Interviewer: The target is an ADF-H domain-containing protein from Coemansia.

Target sequence: MASVTCTIEPSVLEDVKKFRLKKPSESLQVYVAKIDRDSQTVVHDETFESIGFDELVEELPEDAPRYVIVSYRHQYDDGRVSYPLVFIYYCPVTSAMQTRMLYASTQQLFEKEAELGKSYMLQNKDELNKEWLDSNLNKFAS

Starting binder: QEKKFKNLKNFLKVFRQIFEELIEKIIKAAKSGGEGSKKLLEKYMKELIEFLQFAFKTIKRFIKNNQ

Here is the predicted structure of the unmutated complex.
Amino acid sequence: MASVTCTIEPSVLEDVKKFRLKKPSESLQVYVAKIDRDSQTVVHDETFESIGFDELVEELPEDAPRYVIVSYRHQYDDGRVSYPLVFIYYCPVTSAMQTRMLYASTQQLFEKEAELGKSYMLQNKDELNKEWLDSNLNKFAS
Amino acid sequence: QEKKFKNLKNFLKVFRQIFEELIEKIIKAAKSGGEGSKKLLEKYMKELIEFLQFAFKTIKRFIKNNQ
């Protein structure tokens, strides 16, 4: 029996490459992917050219996972500034069991194929804000 | 080193959560008794077995990919 690891629609990988090349912005730039159960494929869900953290939280479903890629302005403790591309693996515990299994089994493939180096798991969407991202990125710097 | 196994840690966290959910369902079905209880128990035990098989394959893949 084949693994329940989803495939990735080629256009999603192309989208992420283009997203990576976008000019830096002071507001969030966000790319959201989801798994289509019928095709067992990671597909595009939504793109936000400029959105706030509070608005992004409101856009995330309460009971379904998502693969979320953000680009935002980050300042390290030593004053350096970067615009990291961060993969947020959103997996709320209120999601259906089979759906959580599907995203959990596919996350590594998605991260590898989309060439995403920085990733963090999020299970409570209300924890998502600039401080949370900054804190996670700074942990590896100290 | 910590970054190298992050995907496995994420999967194991989700695995523990689902495992606990299934165990709770099995215990509740076992306590109920009767004919309906037997059908529910058989259903949840099959789900647990399938879940464990899926998890084993996934863990092997994560370990292989992080070598």

Designer: All structures and binding outcomes here are predictions, with no experimental measurement behind them.

Interviewer: What does Lys13Gly/Asn65Val do to the binder?

Designer: It is predicted to be deleterious. Lys13, in helix 1, rests against target Met121, and Asn65, in helix 2, hydrogen-bonds to target Gln108. Neither replacement keeps a lasting contact, and glycine may also loosen the helix.

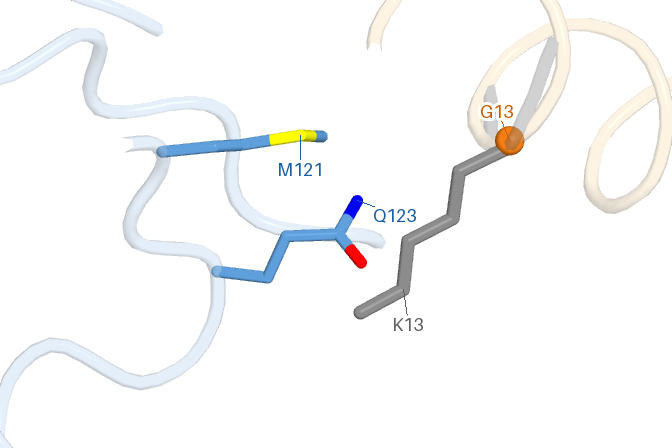
Lys13Gly near target Met121 and Gln123, with the old side chain gray, the new one orange and target residues blue. Dashes in these pictures mark polar contacts in a single prediction; the text goes by what most predictions agree on, which may be fewer bonds.

Interviewer: What about Thr58Ser/Asn65Met?

Designer: Computed binding goes up, making this mutant the running best. Met65 trades the hydrogen bond to target Gln108 for packing against Gln108 and Leu109, while its backbone bonds to target Lys112. Ser58 only grazes target Ser105, where threonine packed. Methionine's reach may explain the gain, but neither swap is isolated.

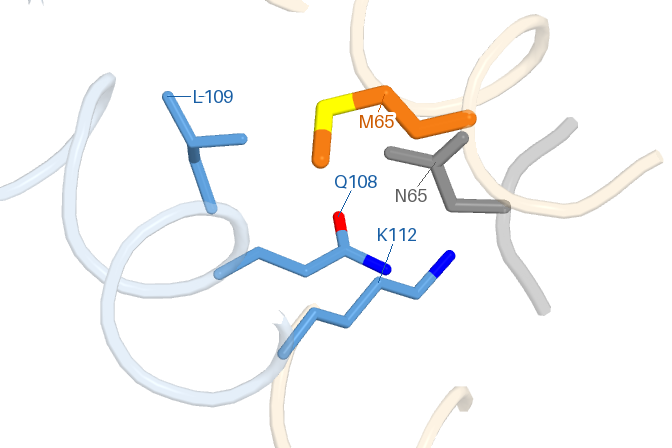
Asn65Met with target Gln108, Leu109 and Lys112.

Interviewer: How does Lys25Met/Phe56Arg fare on that background?

Designer: It is predicted to bind far more weakly. Met25, in helix 1, brushes target Met97, while position 56, in helix 2, has no stable contact before or after. Binder Lys3 loses its links to target Glu111 and Leu116, for no obvious local reason.

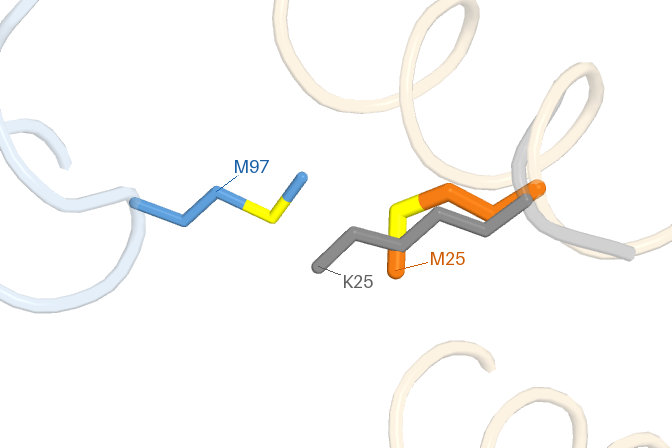
Lys25Met with target Met97.

Interviewer: And Phe56Arg alone?

Designer: It is predicted to be neutral and is not kept. The position stays off the interface, which suggests that the previous drop comes from Lys25Met or from the combination.

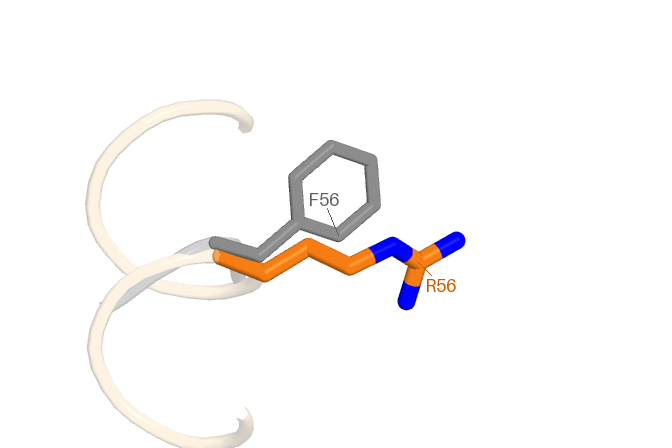
Phe56Arg, with no target residue close enough to draw.

Interviewer: What happens with Met45Ile?

Designer: Computed binding holds level, so the running best stands. Neither hydrophobic side chain engages the target from this part of helix 2.

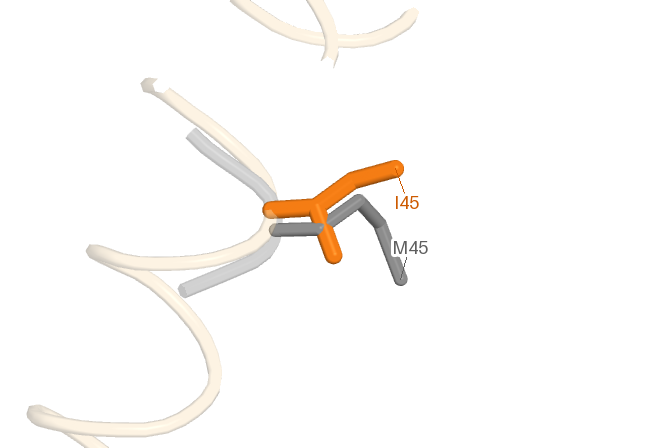
Met45Ile, with no target residue within drawing range.

Interviewer: How about Asn10Val/Ile18Tyr?

Designer: This mutant underperforms severely in silico. In helix 1 of the running best, Asn10 lies against target Met121, and Ile18 against target Met97, Arg100 and Met101. Tyrosine may be too bulky there, but the mutant cannot be placed reliably on the target, and either swap could be responsible.

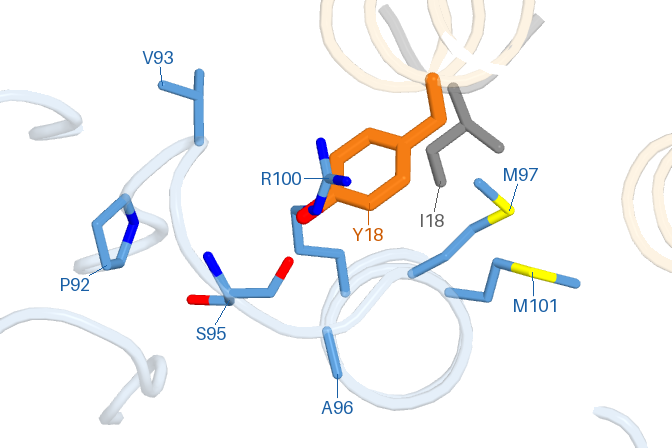
Ile18Tyr laid onto the earlier design's pose, near target Met97, Arg100 and Met101.

Interviewer: What does Phe11Arg do?

Designer: It is predicted to bind far more tightly and becomes the running best. Phe11, in helix 1, packs against target Ala104 and Ser105. Arginine keeps that packing and adds hydrogen bonds to the backbone of both, which a phenyl ring cannot offer. That pairing probably drives the gain. Binder Asn7 and Ser58 also gain hydrogen bonds, to target Gln107 and Ser105 respectively.

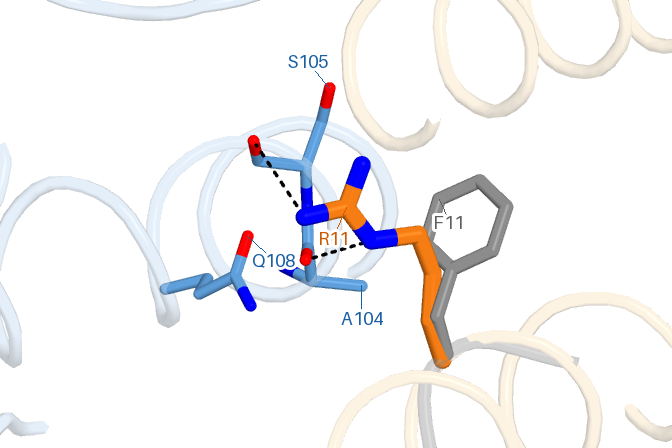
Phe11Arg with target Ala104, Ser105 and Gln108.

Interviewer: And Val14Tyr, one turn along?

Designer: Computed binding falls steeply. Val14 nestles among target Cys91, Arg100 and Ala104, where a large ring probably lacks room. That is an inference, since the mutant has no dependable bound arrangement.

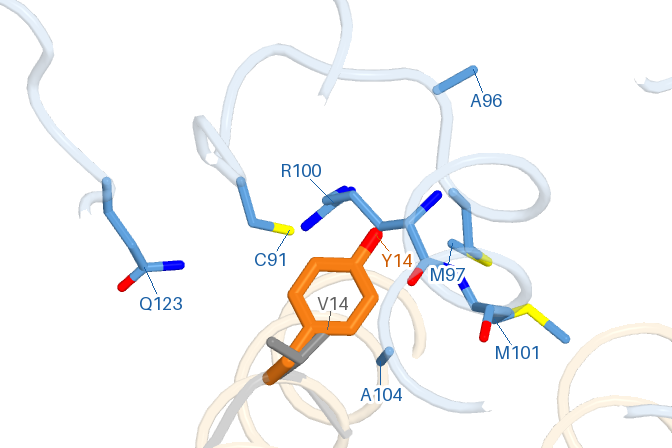
Val14Tyr laid onto the earlier design's pose, near target Cys91, Arg100 and Ala104.

Interviewer: What comes of Phe5Ala/Arg61Asp?

Designer: The pair is predicted to be neutral and is left behind. Position 5, in helix 1, holds no contact either way. Arg61, in helix 2, leans on target Thr5, whereas aspartate only skims Val4 and Thr5, so that packing seems dispensable.

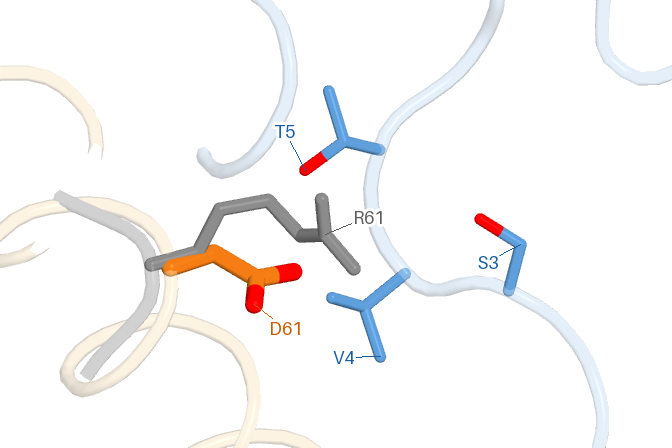
Arg61Asp with target Ser3, Val4 and Thr5.

Interviewer: How does Asn7Leu/Met65Leu compare?

Designer: It underperforms in silico. Leu7 packs against target Gln107 and Gln108 but cannot make asparagine's hydrogen bonds to Gln107 and Glu111. Leu65 still meets target Gln108 and Leu109 but loses Lys112. Either loss could matter.

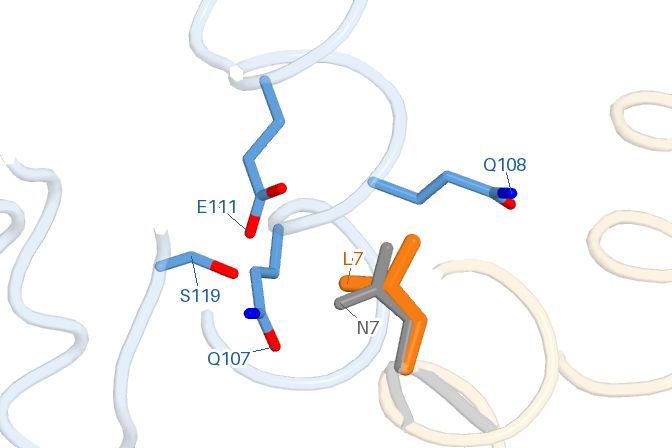
Asn7Leu with target Gln107, Gln108 and Glu111.

Interviewer: And Gly36Asn?

Designer: Predicted binding is essentially unchanged, and glycine stays. This helix 2 position makes no lasting target contact with either residue.

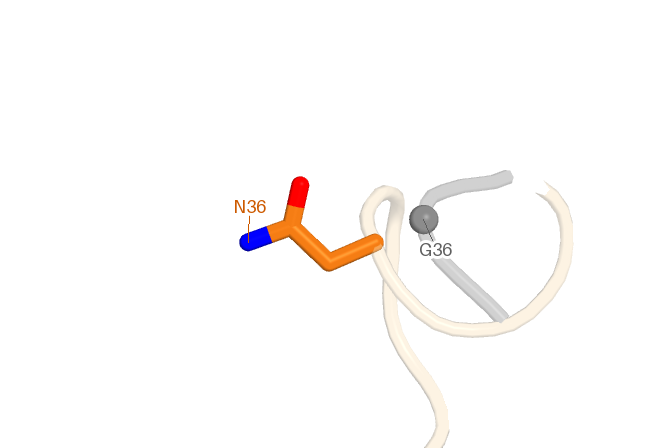
Gly36Asn, with no target residue near enough to show.

Interviewer: What about Val14Asp?

Designer: It is predicted to be strongly deleterious. No trustworthy complex emerges, but putting a charge where valine packs against target Cys91 and Ala104 is probably costly, even with target Arg100 nearby. Together with the tyrosine result, this suggests a site for something small and nonpolar.

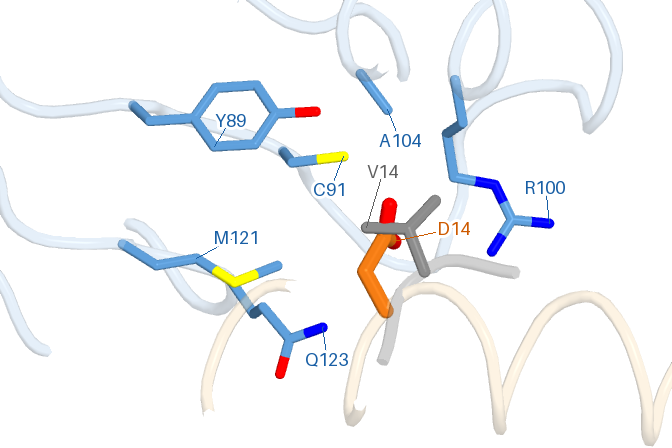
Val14Asp with target Cys91, Arg100 and Ala104.

Interviewer: What is the effect of Lys6Phe/Lys57Trp?

Designer: Computed binding goes down sharply. Lys6, in helix 1, hydrogen-bonds to the backbone of target Ser119, while phenylalanine can only rest against that residue. Trp57, in helix 2, keeps lysine's contact with target Val4 and adds Ser3. Meanwhile binder Phe54 loses target Met1 and Leu102, and binder Arg11 loses its bond to target Ser105. The added bulk may disturb neighboring contacts.

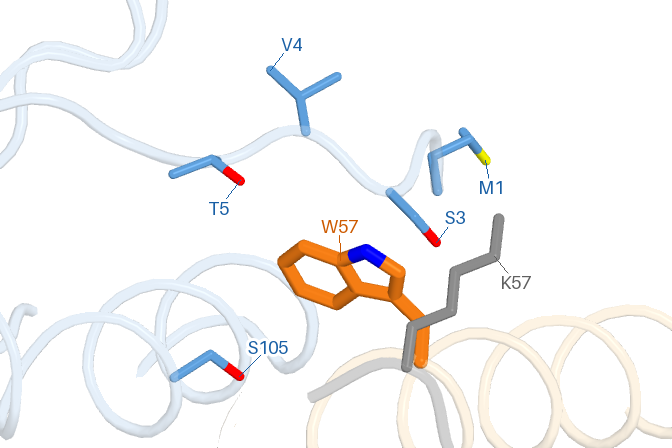
Lys57Trp with target Met1, Ser3 and Val4.

Interviewer: And Ser58Leu/Asn66Met?

Designer: These helix 2 swaps are predicted to diminish binding greatly. Leu58 replaces serine's hydrogen bond to target Ser105 with packing against Val4 and Ser105. Met66 gives up asparagine's bond to target Gln108 and finds no new partner. Binder Arg11 also loses target Ser105, though it gains a bond to Gln108. Nonpolar bulk seems a poor substitute for these polar contacts.

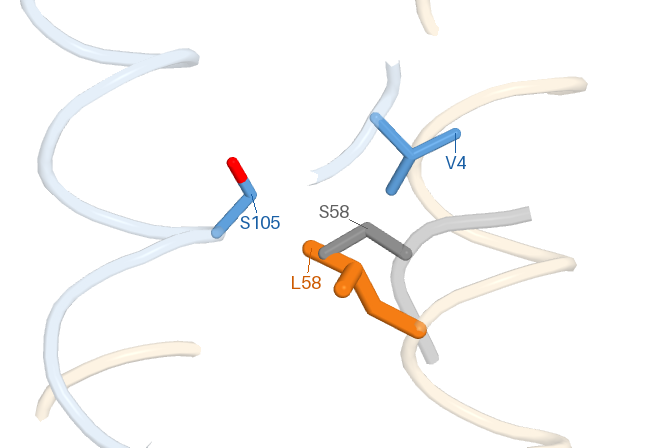
Ser58Leu with target Val4 and Ser105.

Interviewer: How does Arg11Asn/Glu21Thr do?

Designer: It is predicted to bind much more weakly. The shorter Asn11 still touches target Ala104 but loses the backbone bonds to Ala104 and Ser105. Further along helix 1, Thr21 cannot keep glutamate's salt bridge to target Arg100. Both losses plausibly contribute.

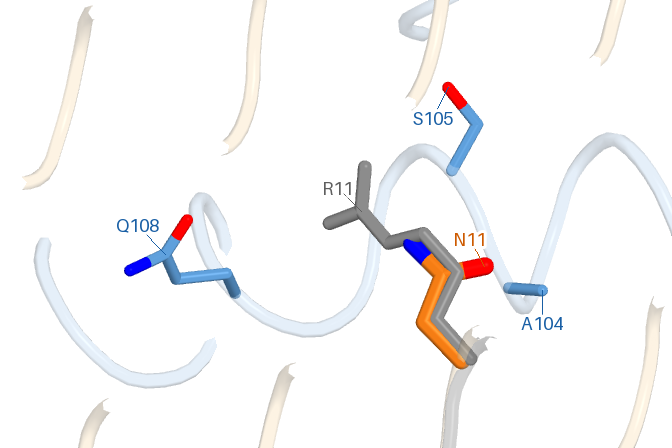
Arg11Asn with target Ala104, Ser105 and Gln108.

Interviewer: What about Ile18Lys/Arg61Met?

Designer: This mutant underperforms by a wide margin in silico. Its placement is too uncertain to read contacts from. Ile18 packs against target Met97 and Arg100, so lysine would bring a positive charge beside another. Since binder position 61, by target Thr5, tolerated aspartate, Ile18Lys is the likelier cause, though it is not isolated.

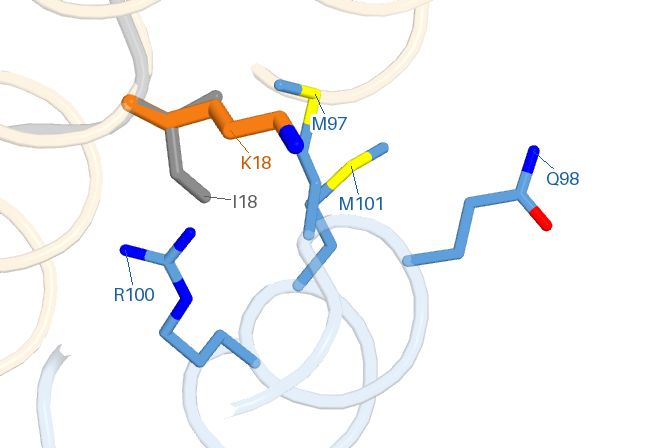
Ile18Lys laid onto the earlier design's pose, near target Met97, Arg100 and Met101.

Interviewer: And Ile27Thr?

Designer: It is predicted to be neutral and is not carried forward. Neither residue engages the target from this helix 1 position.

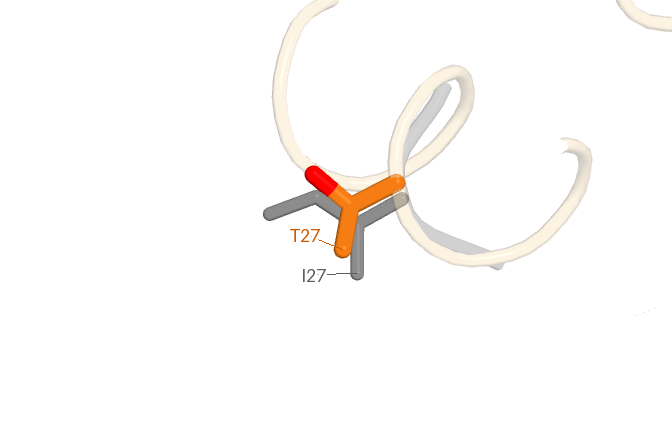
Ile27Thr, with no target residue close enough to appear.

Interviewer: Which design is best overall?

Designer: The one carrying Phe11Arg/Thr58Ser/Asn65Met, which has a confidently modelled interface and is predicted to bind far more tightly than the start.

Its sequence: QEKKFKNLKNRLKVFRQIFEELIEKIIKAAKSGGEGSKKLLEKYMKELIEFLQFAFKSIKRFIKMNQ

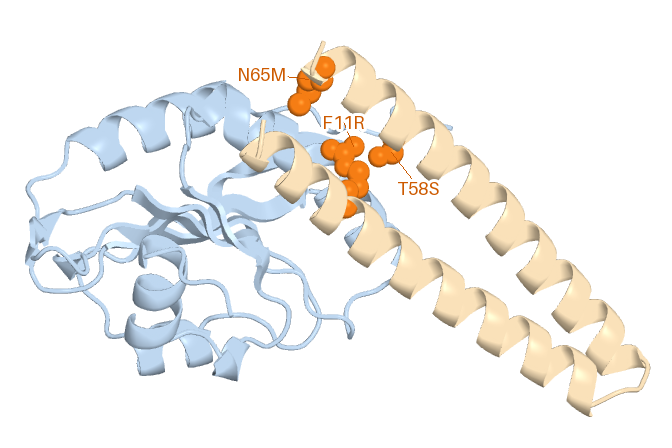
The whole final complex, with the target pale blue, the binder pale orange and the side chains changed by Phe11Arg/Thr58Ser/Asn65Met as orange spheres.

Interviewer: What does this target want from a binder?

Designer: The predictions favor packing combined with hydrogen bonds along the target's helical stretch from Met97 to Lys112. The clearest preferences are in binder helix 1: arginine at 11, reaching the backbone of target Ala104 and Ser105, and a small nonpolar residue such as valine at 14.

Paired swaps give less certain support to the binder's hydrophobic Ile18, acidic Glu21 opposite target Arg100, small polar Ser58, long flexible Met65, and hydrogen-bonding Lys6, Asn7 and Asn66. Binder Phe51 and Phe54 cover target Met101, though no swap tests them.

The predictions argue against bulky rings or charges at binder position 14, and probably 18, and against trading interface hydrogen bonds for nonpolar bulk alone. Swaps away from the interface, at 27, 36, 45 and 56, bring no computed gain.